Scientist: The target is a bacterial rhodanese domain-containing protein: MKSFIDLLDEANAEIKTITVKELELIINQPGVTIIDVQSKDVISKSGMIPNAIHANRGFLEFYADQRENNPFRIKEIDSSKKIIIYCGAGGQGALATKTLQDMGFSDVSNLQGGSEAWIKAGNKLV

The starting design is an 87-residue minibinder: SSRAAREVDAVERRYSDNEASEIMMGLLAPLLVQVARLEDAGDTAGLQRFKDANREDFEALKEFFGRRKDRSELARNFYEWLKRLLQ

Computed backbone of the complex, before any changes:
Amino acid sequence: MKSFIDLLDEANAEIKTITVKELELIINQPGVTIIDVQSKDVISKSGMIPNAIHANRGFLEFYADQRENNPFRIKEIDSSKKIIIYCGAGGQGALATKTLQDMGFSDVSNLQGGSEAWIKAGNKLV
Amino acid sequence: SSRAAREVDAVERRYSDNEASEIMMGLLAPLLVQVARLEDAGDTAGLQRFKDANREDFEALKEFFGRRKDRSELARNFYEWLKRLLQ
């Protein structure tokens, strides 16, 4: 039986992670998609990282599936893009990043420390 | 016998548009999965039987998302998908 700690350790051993400073450098570049996987209730109160789109963790696989004629698909979640996933503190984001990697996305990274780290670095949510 | 049809009435009375849409997406997902599996298998007779057995659910979902298609891109996508499926 695996705990959520085991799953986090496995994910973090396999995924790419970027820092807030790295995100600051690329946040406005074309070809970058930033995904907030938190609940709608959370983001309605806190806001999101600039340019982020919302795709809650619970349906992420449906939103991300590249199959033709997928009515769940969010068009910005595209296998040709650099994809940055974040949550509040980084744990859910790591699991979500692992999921998209396993689905075949080649350029997916988790934001280390999530939106909390973004704010602590002096940035704002919108 | 229709789970989605029963849920639409209760959900629209009790929940906000966002909450109701998430509930209805949860009901649509397993139906979509089975349709995709039948299509991938090339099982046209099986797909028709599945559509017939679940027609009330598909119609109720189509009407639910149809009422929301002008204010939600996802609702529009679901409505159009259901419309094509039921043609």

Where do they meet?

Colleague: All the structures and outcomes here are computed predictions, with nothing measured. The binder's helices 2 and 4 cover a hydrophobic patch formed by the target's helical F59, F62 and Y63 region and its loop residues P71 and F72. At the edges, the binder's D40 and E73 form salt bridges with the target's R67 and K75, and its N18 rests against the target's K40.

Scientist: What verdict would you give G26A+W81M for binding?

Colleague: Very unfavourable; predicted binding falls sharply. The binder's G26, in helix 2, only grazes the target's F59, while W81, in helix 4, lies against the target's P71. The mutant has no reliable placement. Losing an aromatic ring against proline could be costly, but either swap may be responsible. The starting design remains the running best.

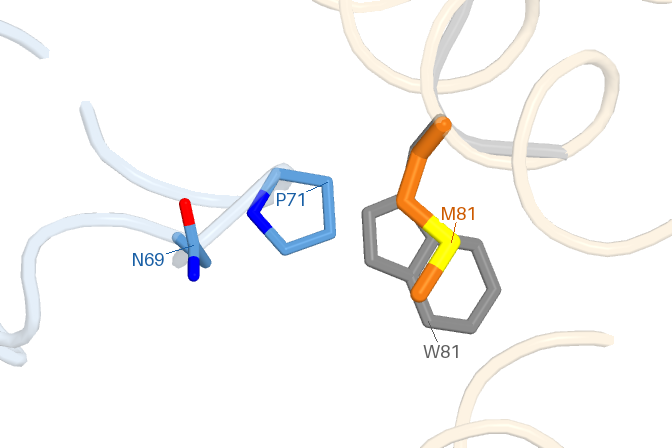
W81M near the target's N69 and P71, with the old side chain gray, the new one orange and target residues blue. Throughout, dashed lines are the polar contacts of just the one model drawn; the text goes by what most predictions agree on, which may be fewer bonds.

Scientist: Does M25Q+G26R+L28F+F78R weaken or strengthen the association?

Colleague: It is predicted to strengthen it. In helix 2, Q25 keeps methionine's contacts with the target's F59, Y63 and F72 and adds a hydrogen bond to Y63. R26 lies against the target's F59, and F28 reaches its P71 and F72, where leucine had no lasting contact. In helix 4, R78 gives up the target's F72 but stays on P71 and hydrogen-bonds to its backbone. Fuller coverage of the patch plausibly helps, though no swap can be credited alone. All four enter the running best.

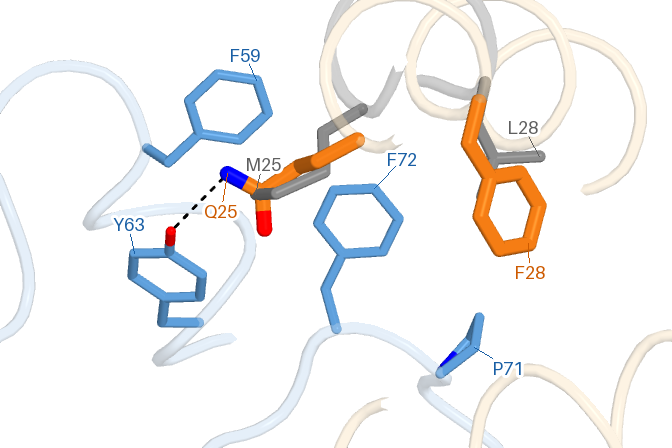
M25Q and L28F with the target's F59, Y63, P71 and F72.

Scientist: Is Q25R+L32M+R78F+R84M an improvement?

Colleague: No, a large predicted regression, with no dependable bound arrangement. The swaps remove Q25's hydrogen bond to the target's Y63 and R78's to the P71 backbone. They also alter L32, which covers the target's P71 and F72, and R84, which skims its N69. Arginine may fit poorly among the aromatics around position 25, but the four effects can't be separated.

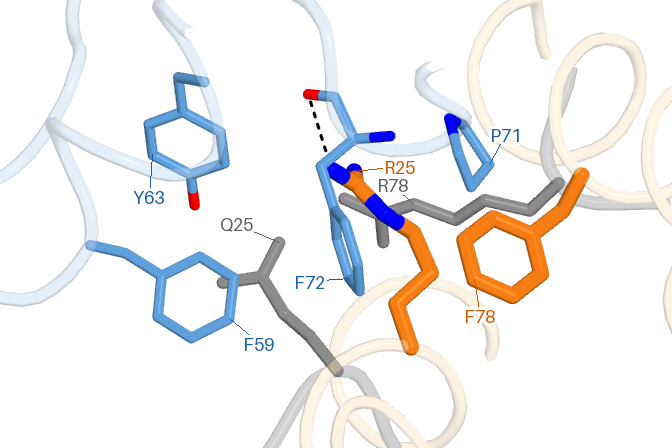
Q25R and R78F with the target's F59, Y63, P71 and F72.

Scientist: What affinity change is expected for R26Y+L32I?

Colleague: A predicted decrease. Y26 still meets the target's F59, and I32 still meets its P71 and F72, but the binder's A29 loses the target's F62. Isoleucine branches closer to the backbone and might disturb the fit along helix 2, though tyrosine could also be the cause.

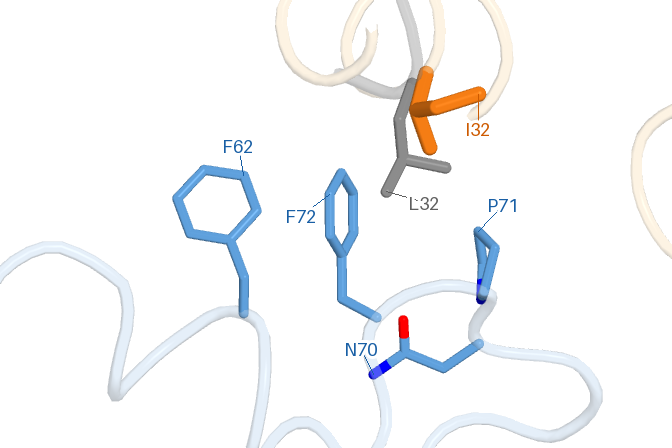
L32I with the target's F62, N70, P71 and F72.

Scientist: Would N18D+L74Q be a stronger or a weaker candidate?

Colleague: Stronger, by the prediction. In helix 2, N18 by now only brushes the target's K40, whereas the negatively charged D18 forms a salt bridge with it. In helix 4, position 74 touches the target's P71 and F72 region lightly as either leucine or glutamine. The binder's R78 loses its hydrogen bond to the target's backbone. The charge pair is a tempting explanation, but it isn't isolated. Both swaps join the running best.

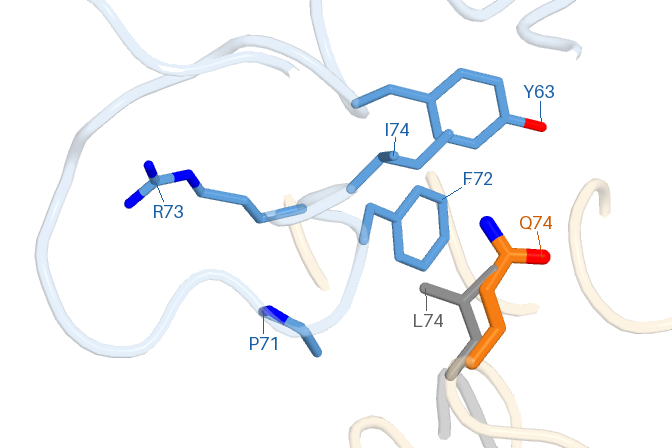
L74Q with the target's Y63, P71, F72, R73 and I74.

Scientist: What is your verdict on E73Q?

Colleague: Unfavourable; modelled binding goes down. The binder's E73, in helix 4, rests against the target's K75 and forms a salt bridge with it, while Q73 keeps no stable contact. Glutamine is nearly the same size but neutral, which suggests that the charge matters.

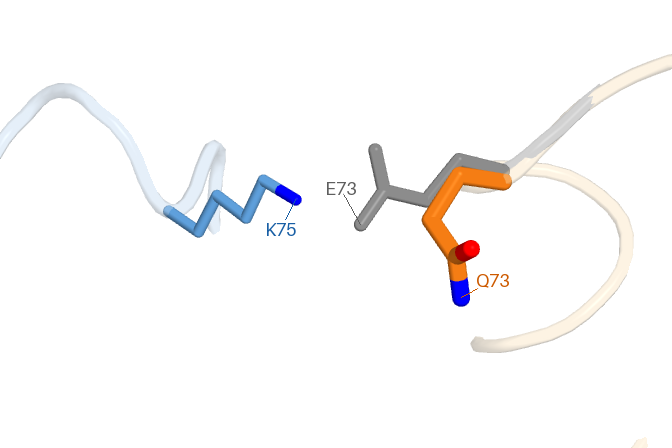
E73Q with the target's K75.

Scientist: Does E22R+R78E strengthen or weaken the association?

Colleague: It weakens it greatly in the prediction, leaving the binder's position uncertain. E22, in helix 2, sits just within reach of the target's K40, so arginine could bring like charges together. R78 now lies on the target's P71 and F72, where a shorter, acidic side chain may fit badly. Either reversal could be to blame.

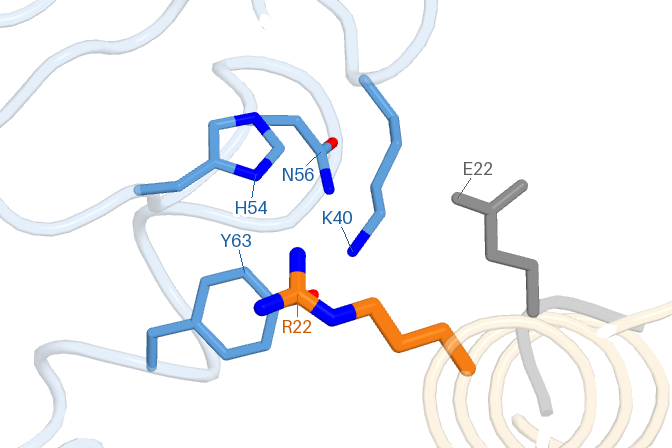
E22R, laid onto the earlier design's pose, with the target's K40, H54, N56 and Y63.

Scientist: Does Q25Y improve binding?

Colleague: No, it is a severe computed regression, and no convincing complex emerges. Q25 nestles among the target's F59, Y63 and F72 and hydrogen-bonds to Y63. Methionine also fits there in the starting design, so I infer that the spot suits a slender, flexible side chain better than a rigid ring.

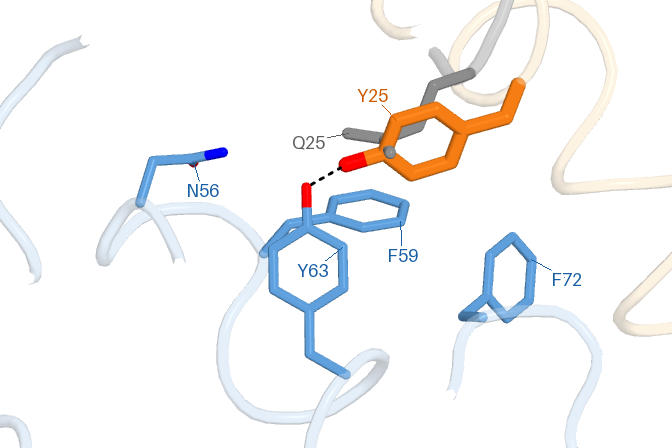
Q25Y with the target's N56, F59, Y63 and F72.

Scientist: How is affinity expected to change with R26E+G66S+Q74N+R78P?

Colleague: A large decrease is predicted. E26 stays on the target's F59 and gains hydrogen bonds to its N56 and Y63. Position 66, in helix 3, remains off the interface, N74 loses glutamine's light contacts, and P78 keeps the target's P71 but not F72. The binder shifts, losing the bridge from D18 to the target's K40 and Q25's bond to the target's Y63. Proline may distort helix 4, and the new hydrogen bonds apparently don't compensate.

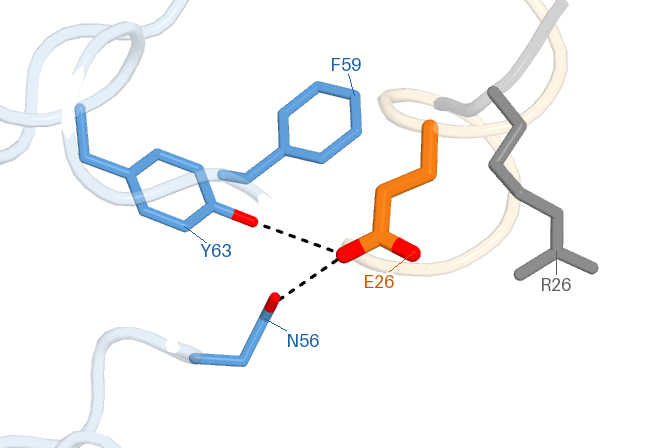
R26E with the target's N56, F59 and Y63.

Scientist: Is E73L a stronger or a weaker candidate?

Colleague: Much weaker, the prediction suggests, with no trustworthy placement. Leucine can't reproduce glutamate's salt bridge to the target's K75. Glutamine also does worse here, so both swaps point to a need for negative charge. Leucine may cost more because it isn't even polar.

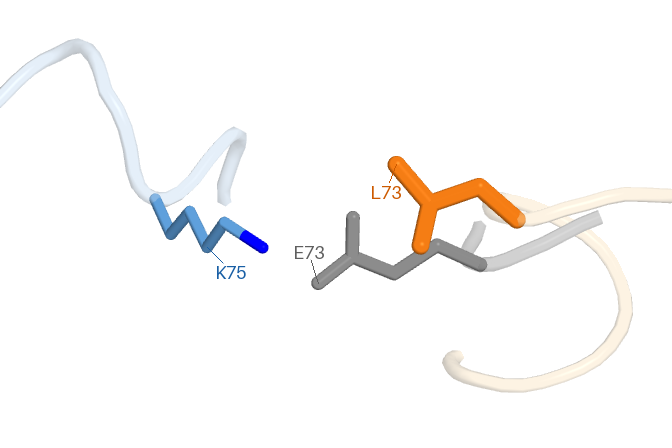
E73L, laid onto the earlier design's pose, with the target's K75.

Scientist: How would you judge A36W?

Colleague: Favourable; predicted binding goes up. A36, in helix 2, scarcely reaches the target's R67, while W36 spreads across its F62, R67 and N70. The binder's L32 also gains the target's F62. The broad ring probably fills room that alanine leaves empty, and it suits both aromatic and arginine neighbours. This swap goes into the running best.

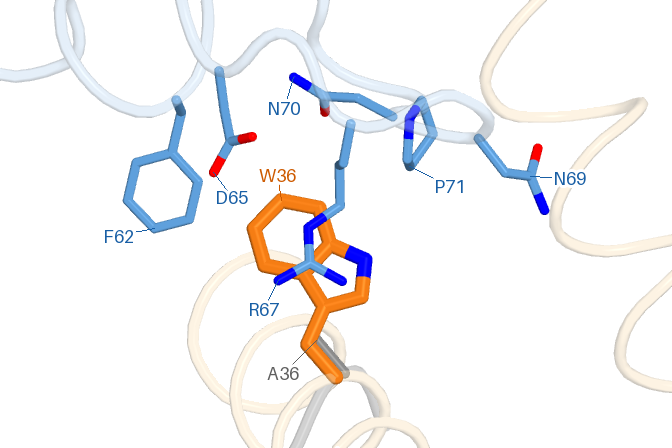
A36W with the target's F62, D65, R67, N69, N70 and P71.

Scientist: Does D52E+G66R weaken or strengthen the association?

Colleague: Neither, as modelled. Both positions are in helix 3, and neither holds a contact with the target before or after, which probably explains the indifference. The running best is unchanged.

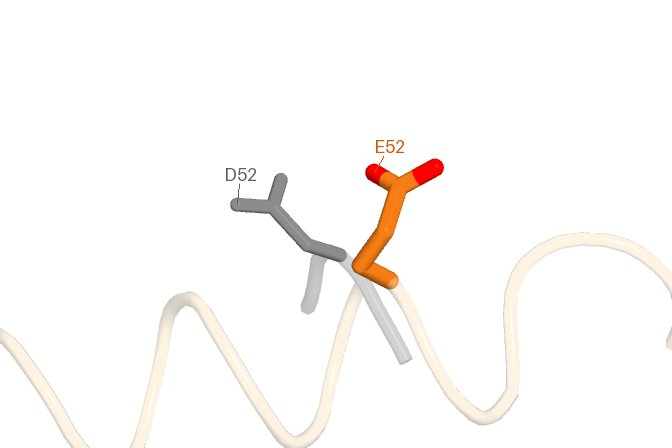
D52E, with no target residue close enough to be drawn.

Scientist: Does V11L+Q48R represent an improvement?

Colleague: No; predicted binding is about the same. Position 11, in helix 1, and position 48, in helix 3, stay off the interface with either side chain. The binder's W36 loses the target's F62 without evident cost. Neither swap is kept.

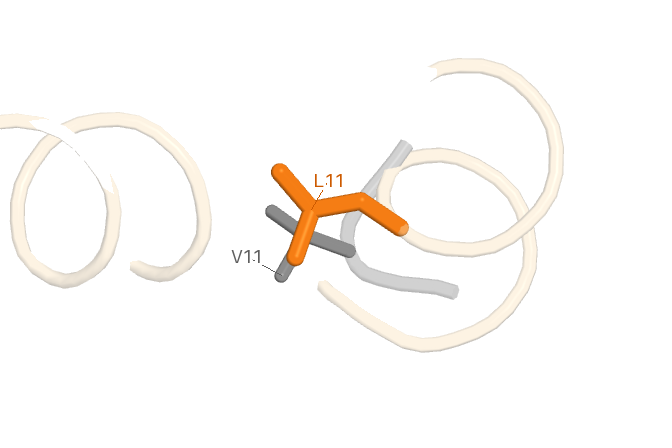
V11L, with no target residue near enough to be shown.

Scientist: What is the expected affinity change for D18Q+R84K?

Colleague: None to speak of is predicted. Q18 loses aspartate's contact and salt bridge with the target's K40, while K84, in helix 4, grazes the target's N69 as arginine does. That bridge therefore looks dispensable here, a reason not to credit D18 alone for the earlier gain. The running best keeps D18 and R84.

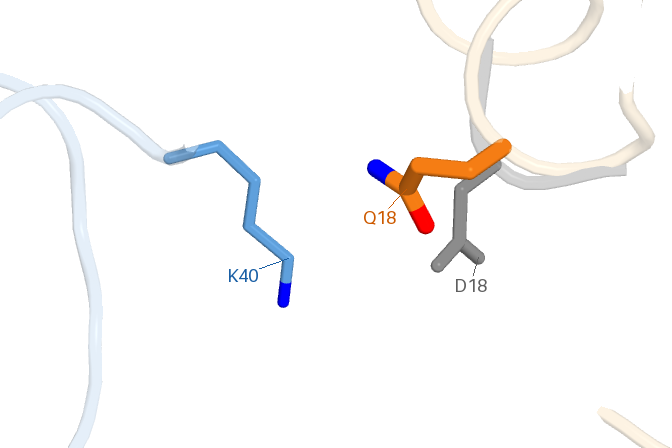
D18Q with the target's K40.

Scientist: Would E22W+Q25Y make a stronger or a weaker candidate?

Colleague: Far weaker, according to the prediction. W22 loses glutamate's faint contact with the target's K40. Y25 keeps the target's F59 but loses Y63, hydrogen bond included, and F72. The binder's D18 and R26 also lose their partners, although W36 picks up the target's D65. Since Q25Y does badly alone, tyrosine is the likelier cause.

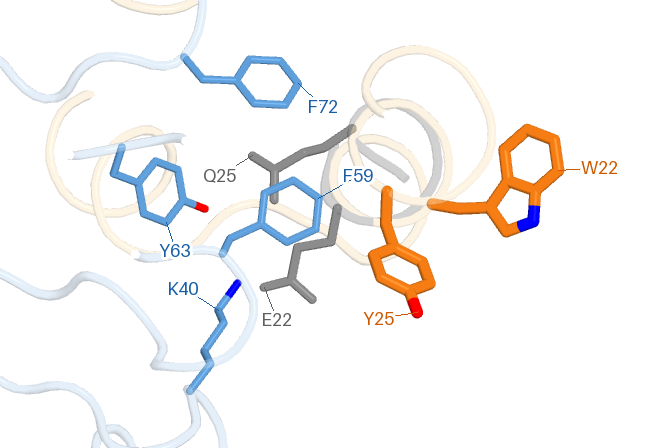
Q25Y and E22W with the target's K40, F59, Y63 and F72.

Scientist: And your verdict on R78K?

Colleague: Neutral; computed binding is essentially flat. K78 lies on the target's P71 and F72 as arginine does, presumably through its similarly long hydrocarbon stem. The binder's Q74 gains a hydrogen bond to the backbone of the target's R73, and its N77 gains the target's P71. Meanwhile Q25 packs less on the target's Y63, and W36 loses the target's F62. Arginine stays.

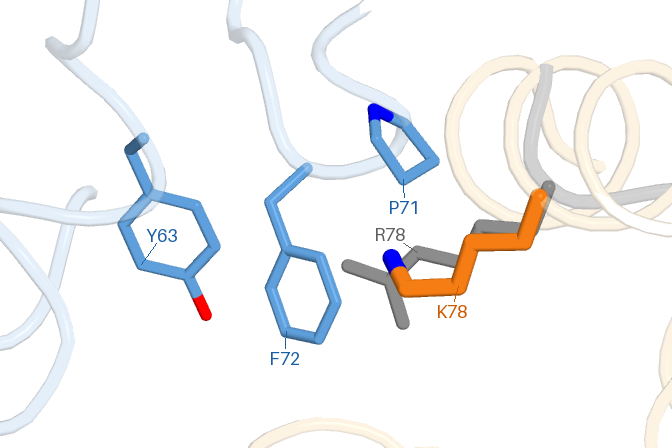
R78K with the target's Y63, P71 and F72.

Scientist: Which design is best overall?

Colleague: The one carrying N18D+M25Q+G26R+L28F+A36W+L74Q+F78R. It is predicted to bind far better than the starting design, with a confidently modelled interface.

Its sequence is: SSRAAREVDAVERRYSDDEASEIMQRLFAPLLVQVWRLEDAGDTAGLQRFKDANREDFEALKEFFGRRKDRSEQARNRYEWLKRLLQ

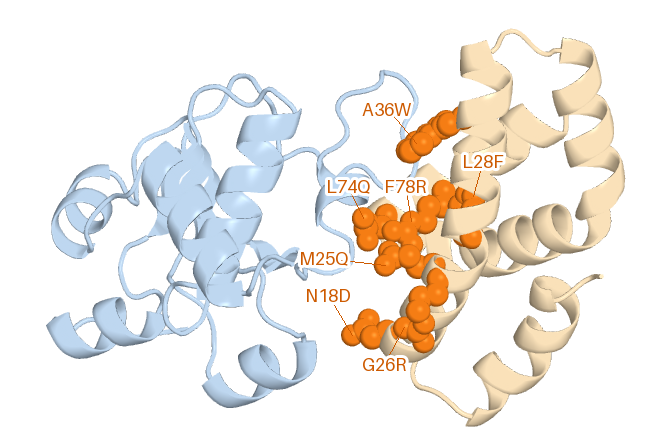
The whole final complex, with the target pale blue, the binder pale orange and side chains that differ from the start as orange spheres.

Scientist: So what does this target want from a binder?

Colleague: The predictions favour close coverage of the target's F59, F62, Y63, P71 and F72. The binder's helix 2 supplies most of it through Q25, R26, F28, A29, L32, V33 and W36. Single swaps give the clearest guidance: a slender side chain such as glutamine at binder position 25, a large aromatic at 36, and an acid at 73 facing the target's K75.

In helix 4, arginine or lysine suits position 78, and W81 holds the target's P71 and N69 backbone. The binder's D40 pairs with the target's R67, though no swap tests it, and D18's bridge to the target's K40 seems optional.

The predictions argue against tyrosine at binder position 25 and an uncharged residue at 73. Glutamate or proline at 78 and methionine at 81 are suspect too, but appear only alongside other swaps. Changes away from the interface, in helices 1 and 3, offer no predicted gain.